# Designing a minibinder for 4-hydroxybenzoyl-CoA thioesterase

The target is 4-hydroxybenzoyl-CoA thioesterase from Bacillales, or possibly one domain of it. Its site combines an exposed β-strand with a neighboring helical surface.

Target sequence: MVQNTVHLKVHWGDTDMAGIIYYPTYMKWFDIGMLTLVNEMGVSVLDLFHNEKIGLPLLDAGVTCRKPLLYNDDVRVVSRVTEVKNKTFRLEHEVYRGDELVANGHEVRGWVQFDDKGNLKAVPIPDDVRELFLQEKVLST

Starting binder, 94 residues: GDYIILEAKIYKGIMTLHKRDVFDSDDEDSFDDYDDEPEDASESFIEHEDGSVSMYRKIKRKGGFISSSELYLFMSKFYLRFQSLLFLYWRRRH

Co-folded model of the target and the binder:
């Protein structure tokens, strides 16, 4: 299944006054990793939201924050699709500083249509998108 | 499936977070409905015998869906309350 790597840096706004990462930042990075993977495989997230009225909300999540990062640390966020169901898909995320795993987790996201009234309904993942998720392919490294 | 459970824990310098449904179902259609406001929500803090601390938030909500922002805010609340335990652990290891 498809995998992507995002290269990020710990910015000053991601830290406390001692320059130690604000741990919820890892959740922000998982969101970036997921959305970047979808864009890189050829599915415009902007078009999904604005034109097709599709969101990718969380149905399940788990995060383990293992080690602190410091201001200006370079990290890789590796995001991999691990399961594709009819209306949901699962990702695993790993955050590295060099070879050191500092955080990891998973997300289950729904393919969810919203209407003008704000009602939400899970819908099947389109077949062309499903095929993109299932590719044995590493997008960006 | 009328409840969402959020759980966060700190043990020996490691922070974990999980979002779970009370109703365990493989039926993907079970999350058709979504309430914007929980009618009732509760939080509890537990200090365990092994030195870990946990926070739980139980939200009455049909559909099992949560936004990334809601999860981020829960994690932020827990982290801000207990971040000193993480920093003291890591300082003592140097």
């Amino acid at each position: 299944m498809v995998q992507n790597t995002v290269h990020l840096k710990v910015h000053w706004g991601d830290t406390d006054m001692a320059g130690i990462i604000y741990y919820p930042t890892y959740m922000k990075w998982f969101d970036i990793g997921m959305l970047t993977l979808v864009n890189e495989m050829g599915v415009s997230v902007l078009d999904l939201f604005h034109n097709e009225k599709i969101g990718l909300p969380l149905l399940d999540a788990g995060v383990t924050c293992r080690k602190p990062l410091l201001y200006n640390d370079d990290v890789r966020v590796v995001s991999r699709v691990t399961e594709v169901k009819n209306k949901t898909f699962r990702l695993e995320h790993e955050v590295y500083r060099g070879d050191e795993l500092v955080a990891n987790g998973h997300e289950v996201r729904g393919w969810v249509q919203f209407d003008d009234k704000g009602n939400l309904k899970a819908v099947p993942i389109p077949d062309d998108v499903r095929e993109l998720f299932l590719q044995e392919k590493v997008l960006s490294t | 499936g009328d409840y969402i459970i959020l759980e966060a824990k700190i043990y020996k310098g490691i922070m974990t977070l999980h979002k779970r449904d009370v109703f365990d179902s493989d039926d993907e259609d079970s999350f058709d409905d979504y309430d914007d406001e929980p009618e009732d929500a509760s939080e509890s803090f537990i200090e365990h015998e092994d030195g870990s601390v946990s926070m739980y938030r139980k939200i009455k909500r049909k559909g099992g869906f949560i936004s990334s922002s809601e999860l981020y805010l829960f994690m932020s609340k827990f982290y801000l309350r207990f971040q000193s335990l993480l920093f003291l652990y890591w300082r003592r290891r140097h």

At the outset, the binder's second strand forms backbone hydrogen bonds with target A61, V63 and C65. Its helix lies against target Y22, Y23, P24 and M27, and the loop before that helix meets target P57, L58 and L59. Every structure and outcome here is computed, and nothing is measured. Each variant is built on, and compared with, the best design so far, called the parent sequence.

1. Is the variant with F65→Y and Y79→N predicted to bind better, worse or the same? Far worse. In the parent sequence, binder F65 rests on target P57 and L59, while binder Y79 covers target Y22, Y23 and P24 and hydrogen-bonds to the I21 backbone. The variant cannot be placed reliably on the target. Losing a broad ring or adding a hydroxyl beside nonpolar residues could each be responsible.

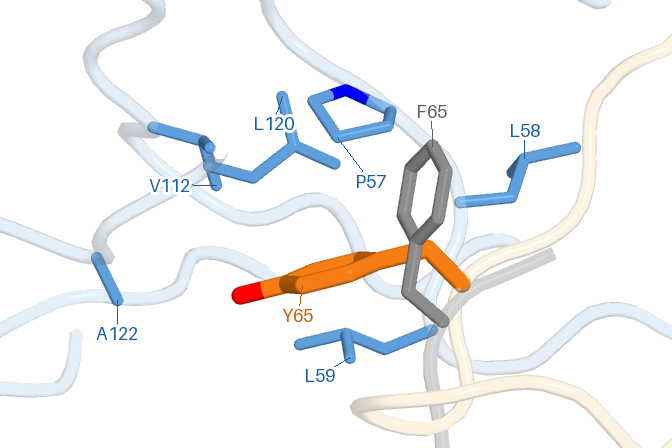
Binder F65→Y near target P57, L59, V112 and L120, with the old side chain gray, the new one orange and target residues blue. Here and below, any dashes link polar atoms that lie close in one sampled model; only those that persist from model to model count as bonds in the text.

2. What effect is I14→A expected to have on binding? It is expected to diminish it. Binder I14 only grazes target T64, C65 and R66, and alanine still grazes the last two, so the contacts explain little. Perhaps a β-branched side chain supports the pairing strand better than alanine does.

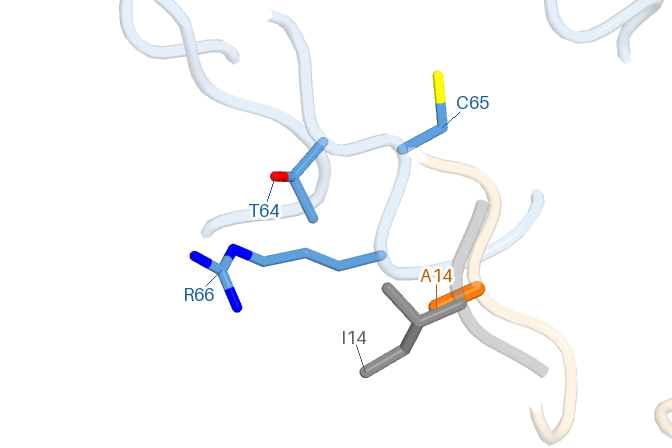
Binder I14→A beside target T64, C65 and R66.

3. Are L80→P and L86→V predicted to strengthen or weaken binding? To weaken it greatly. These binder helix leucines lie against target Y22 and Y23, respectively, and the variant has no dependable bound arrangement. Proline tends to break helices and valine suits them less than leucine, so either could contribute.

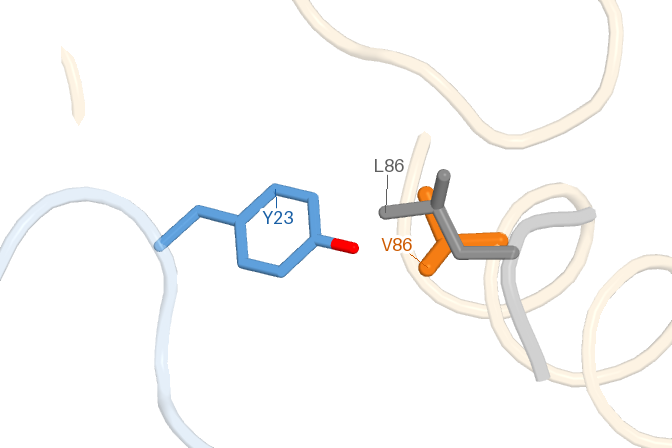
Binder L86→V beside target Y23.

4. Do L17→M and D21→Y hurt or help predicted binding? They help, and both enter the parent sequence. Binder M17 keeps the backbone bond to target V63 and adds packing against M27 and V63. Binder Y21 reaches target L59, whereas aspartate has no lasting contact. More nonpolar contact along the strand plausibly explains the gain, though neither mutation is tested alone.

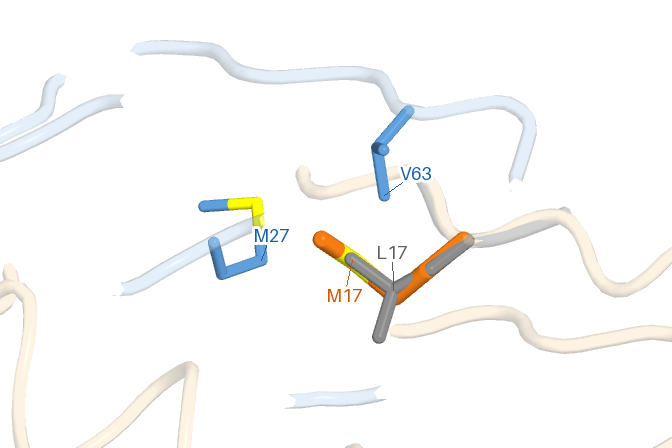
Binder L17→M beside target M27 and V63.

5. With D2→N and L80→S, would the binder lose its grip? No, its predicted grip stays about the same, and the parent sequence stands. Binder position 2 has no stable target contact in either form. At binder position 80, serine only brushes target Y22, suggesting that leucine's packing there is dispensable.

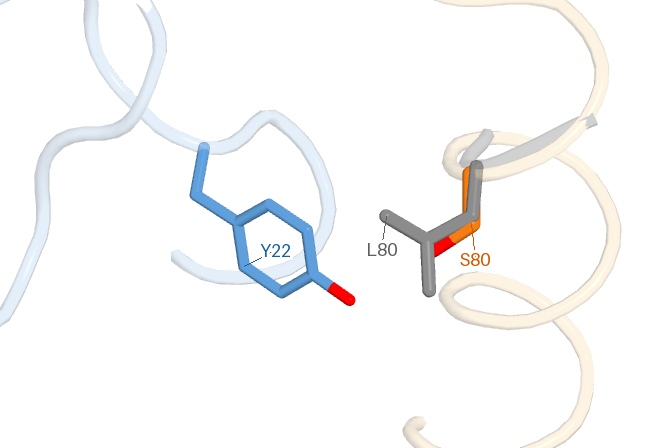
Binder L80→S beside target Y22.

6. True or false: L80→F weakens predicted binding? True. Phenylalanine lies against target Y22 just as leucine does, so the contacts offer no clear cause. A bulky, rigid ring may fit less comfortably at this point on the binder helix.

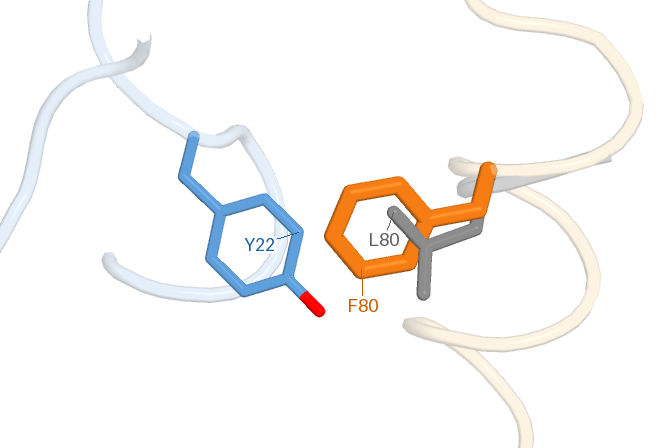
Binder L80→F beside target Y22.

7. Is the K19→M variant better, worse or the same in predicted binding? Better, and it becomes the parent sequence. Binder position 19 keeps its backbone bond to target A61 but gives up lysine's packing and hydrogen bond with L59. Nearby, binder Y21 gains a backbone bond to target L59, and binder H18 gains packing and a hydrogen bond with target D60. Some packing is lost, including binder M17 on target M27. Removing a charge beside nonpolar residues may let the strands pair more fully.

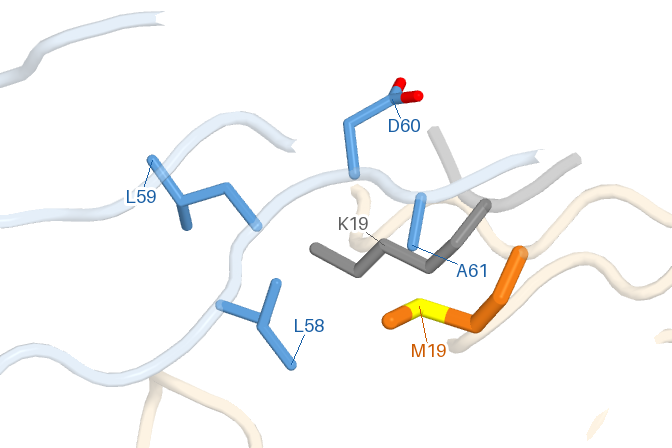
Binder K19→M beside target L58, L59, D60 and A61.

8. What should we expect from M17→L with Y21→N? Essentially no effect on predicted binding, so neither is kept. Like methionine, binder L17 contacts target Y23, P24 and V63. Binder N21 retains the backbone pairing with target L59 and trades ring packing for another hydrogen bond to that backbone. Binder M19 now touches target L59 and D60, which may compensate.

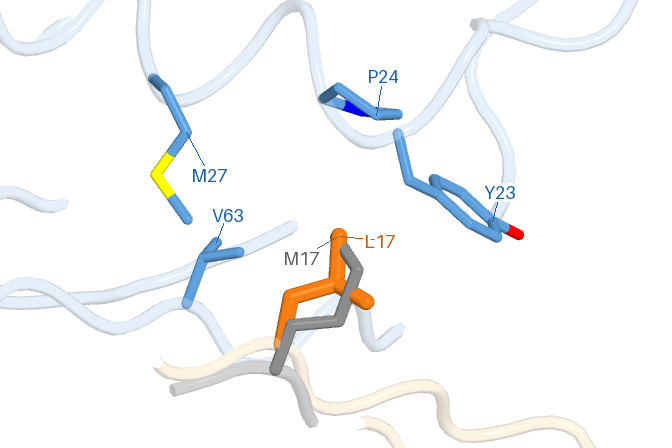
Binder M17→L among target Y23, P24, M27 and V63.

9. Do E7→I and M17→L strengthen or weaken modelled binding? Neither, and the parent sequence is unchanged. Binder position 7, on the first strand, makes no persistent target contact before or after. Binder L17 again preserves the contacts with target Y23, P24 and V63, so these similarly sized hydrophobic residues appear interchangeable here.

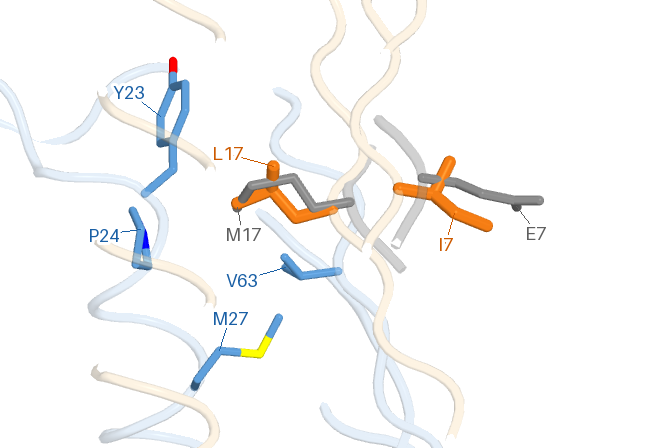
Binder M17→L and E7→I, with target Y23, P24, M27 and V63.

10. Does combining R20→Y, S68→H and S76→F hurt or help? It hurts predicted binding badly. Binder position 20 skims target L59 and D60 either way. Binder H68 loses serine's hydrogen bonds to target D31 and R109 and sits against D31 and L58. Binder F76 loses a hydrogen bond to target Y22 and lies on Y22 and P24. Binder Y21 also lets go of target L59. The added bulk may disturb the fit, but no single mutation can be blamed.

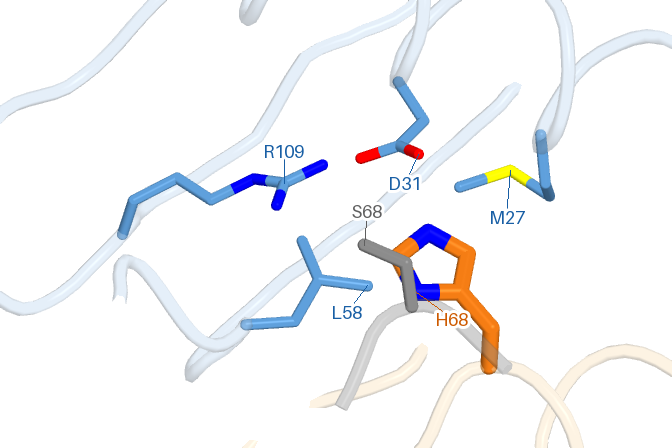
Binder S68→H among target M27, D31, L58 and R109.

11. Would L73→K loosen the binder's hold? No, the computed hold is about the same, and the variant is set aside. Neither residue engages the target consistently, which probably explains why this helix position accepts a charge. Binder L71 loses contact with target A61 at no evident cost.

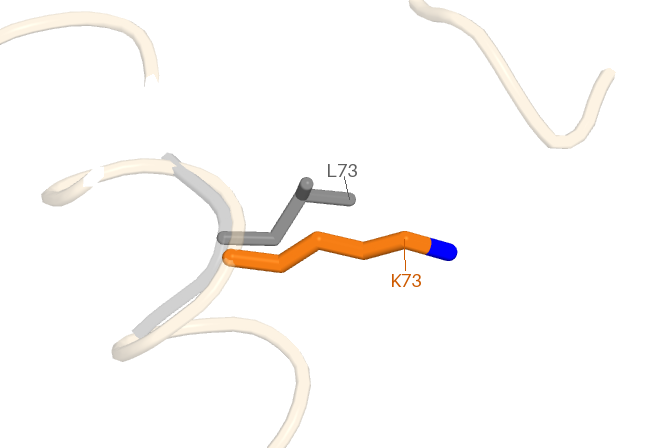
Binder L73→K, with no target residue close enough to draw.

12. True or false: M15→V, M19→E and L71→I together make a weaker binder? True, it is predicted to be much weaker. Binder V15 keeps the contacts with target Y23 and C65. Binder E19 still pairs with target A61 but brings a charge against nonpolar M27, L58 and A61, the patch that binder L71 covers in the parent sequence. Binder I71 reaches only target L58. The binder shifts, and its I66 loses the backbone bond to target L58. Burying glutamate is a plausible cause, though it is not isolated.

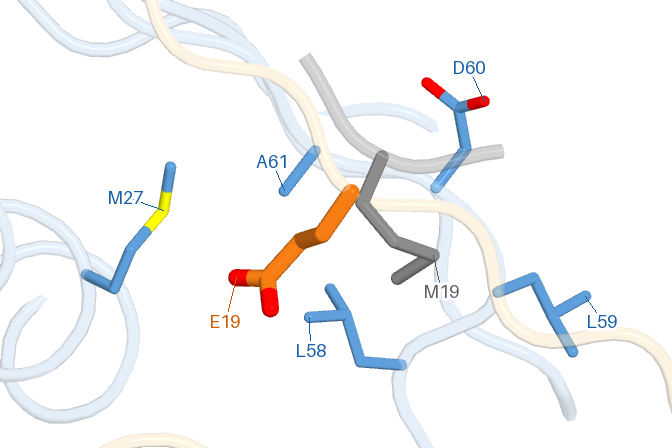
Binder M19→E among target M27, L58, L59, D60 and A61.

13. Is the variant with M17→L, L73→K and L80→N predicted to bind better, worse or the same? Better, and all three join the parent sequence. Binder L17 keeps methionine's contacts, and K73 stays clear of the target. Binder N80 packs against and hydrogen-bonds to target Y22, which leucine hardly reaches in the preceding design. Binder S76 gains a backbone hydrogen bond to target Y22, and binder M75 gains contact with target P24. Since earlier variants carrying the other two mutations change little, asparagine is the likeliest contributor, although the combination may matter.

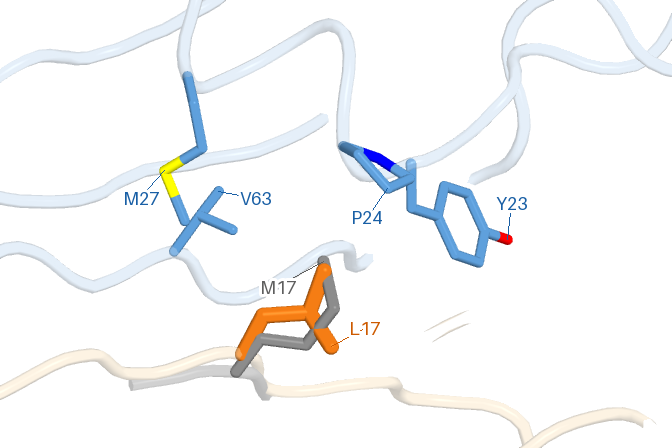
Binder M17→L beside target Y23, P24, M27 and V63.

14. What is the expected effect of I66→W? Diminished binding is predicted. In the binder loop, I66 both packs against target L58 and pairs with its backbone. Tryptophan still hydrogen-bonds to that backbone but lies on target P57, L59 and L120, while binder F65 loses target L59 and V112. The large indole seems to compete with its neighbor for the same surface.

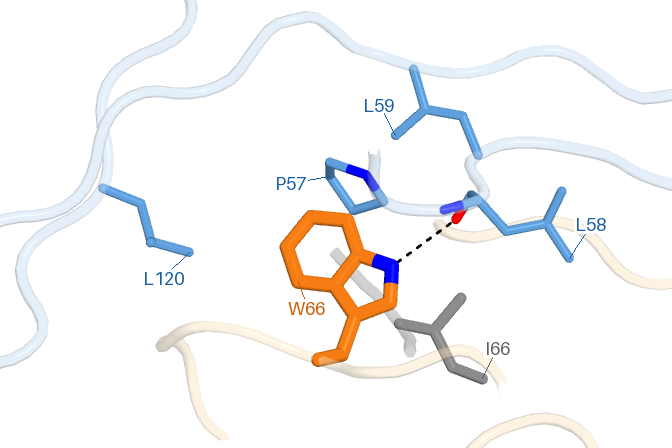
Binder I66→W near target P57, L58, L59 and L120, with the old binder laid onto the new pose.

15. Is T16→K predicted to strengthen or weaken binding? Neither, so threonine stays. Binder T16 lightly touches target V63 and T64, and the longer lysine settles against T64. An added contact need not improve a design.

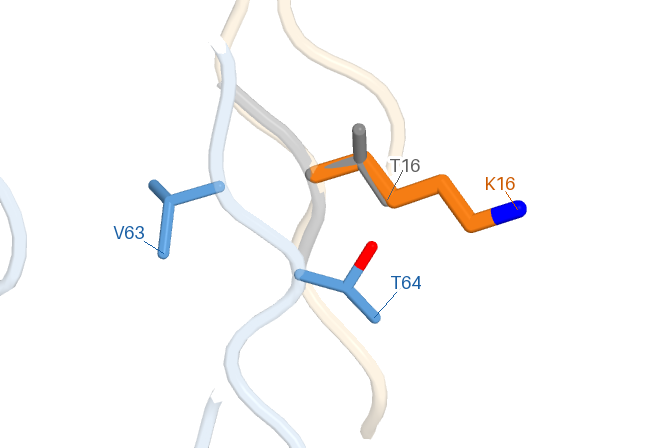
Binder T16→K beside target V63 and T64.

16. Does S68→G hurt or help modelled binding? Neither, and serine is retained. Binder S68 hydrogen-bonds to target D31 and R109, whereas glycine only brushes them and L58. Those bonds apparently add little, perhaps because water can satisfy the same groups.

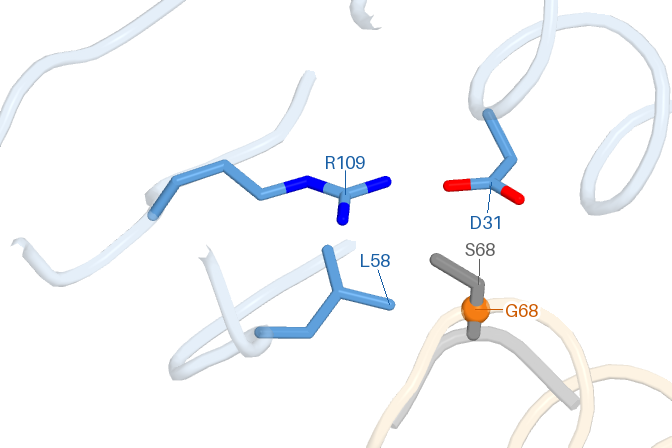
Binder S68→G near target D31, L58 and R109.

17. With L17→F, G64→L and F65→M, would the binder lose grip? Yes, its predicted grip loosens. Binder F17 keeps target Y23 and V63 but exchanges P24 for C65. Binder L64 adds packing on target L120, while binder M65 keeps target P57, V112 and L120 but misses L59. All three new residues are hydrophobic, so shape is a likely issue, though their effects cannot be separated.

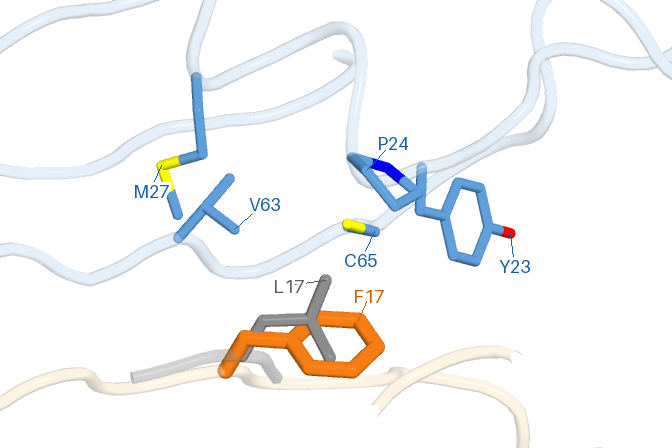
Binder L17→F among target Y23, P24, M27, V63 and C65.

18. True or false: L17→E with Y72→E weakens predicted binding? True, and by a wide margin. Binder E17 keeps its backbone pairing and gains a hydrogen bond to target Y23, but stops packing against P24 and V63. Binder E72 keeps target K28 but also loses P24, and binder S76 loses contacts with target Y22. Together, the carboxylates probably suit this largely nonpolar surface poorly.

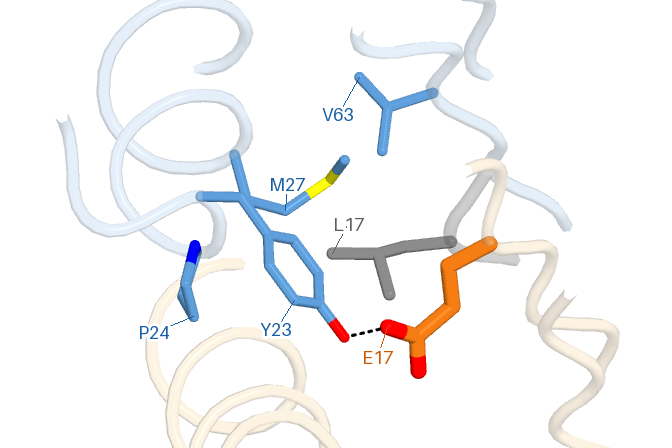
Binder L17→E among target Y23, P24, M27 and V63.

19. Is the variant with I14→V and Y72→F better, worse or the same? About the same in predicted binding, so it is not carried forward. Binder V14 remains β-branched and only grazes target T64 and C65. Binder F72 keeps target P24 and K28 and adds Y22, suggesting that tyrosine's hydroxyl is unnecessary.

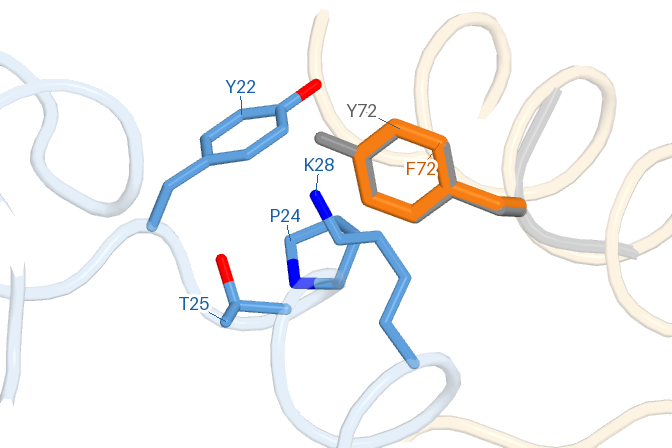
Binder Y72→F among target Y22, P24, T25 and K28.

The best design overall is variant 13, which is predicted to bind far better than the start and has a confidently modelled interface. It carries K19→M, D21→Y, L73→K and L80→N, with position 17 back at leucine.

Final binder: GDYIILEAKIYKGIMTLHMRYVFDSDDEDSFDDYDDEPEDASESFIEHEDGSVSMYRKIKRKGGFISSSELYKFMSKFYNRFQSLLFLYWRRRH

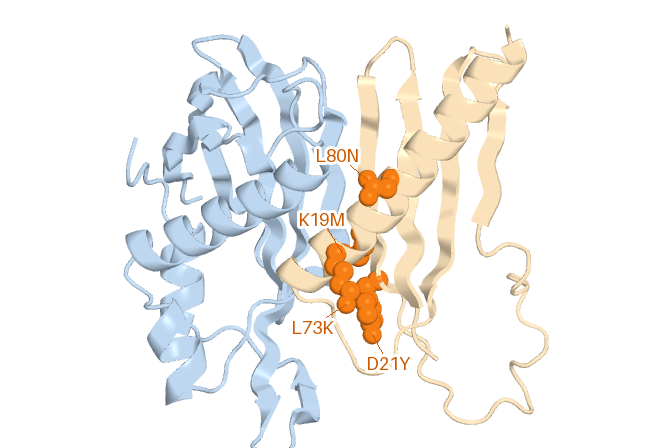
The final complex, with the target pale blue, the binder pale orange and side chains that differ from the start as orange spheres.

For this target, the predictions favor a binder strand whose positions 15, 17, 19 and 21 pair with target C65, V63, A61 and L59. They favor leucine or methionine at binder position 17 and methionine over lysine at 19, with histidine at 18 meeting target D60. Tyrosine or asparagine serves at binder position 21, and isoleucine or valine at 14. In the loop, they favor binder F65 on target P57, L59, V112 and L120, and binder I66 on target L58.

Along the helix, the favored design sets binder L71, an aromatic ring at 72, M75 and Y79 over the surface around target P24 and M27. Small polar residues, binder S76 and N80, meet target Y22, and serine or glycine suffices at binder position 68. The predictions argue directly against alanine at binder position 14, tryptophan at 66 and phenylalanine at 80. Less certainly, because these mutations come in groups, they discourage glutamate at 17, 19 or 72, bulky rings at 17, 68 or 76, proline within the helix, and replacing F65 or Y79.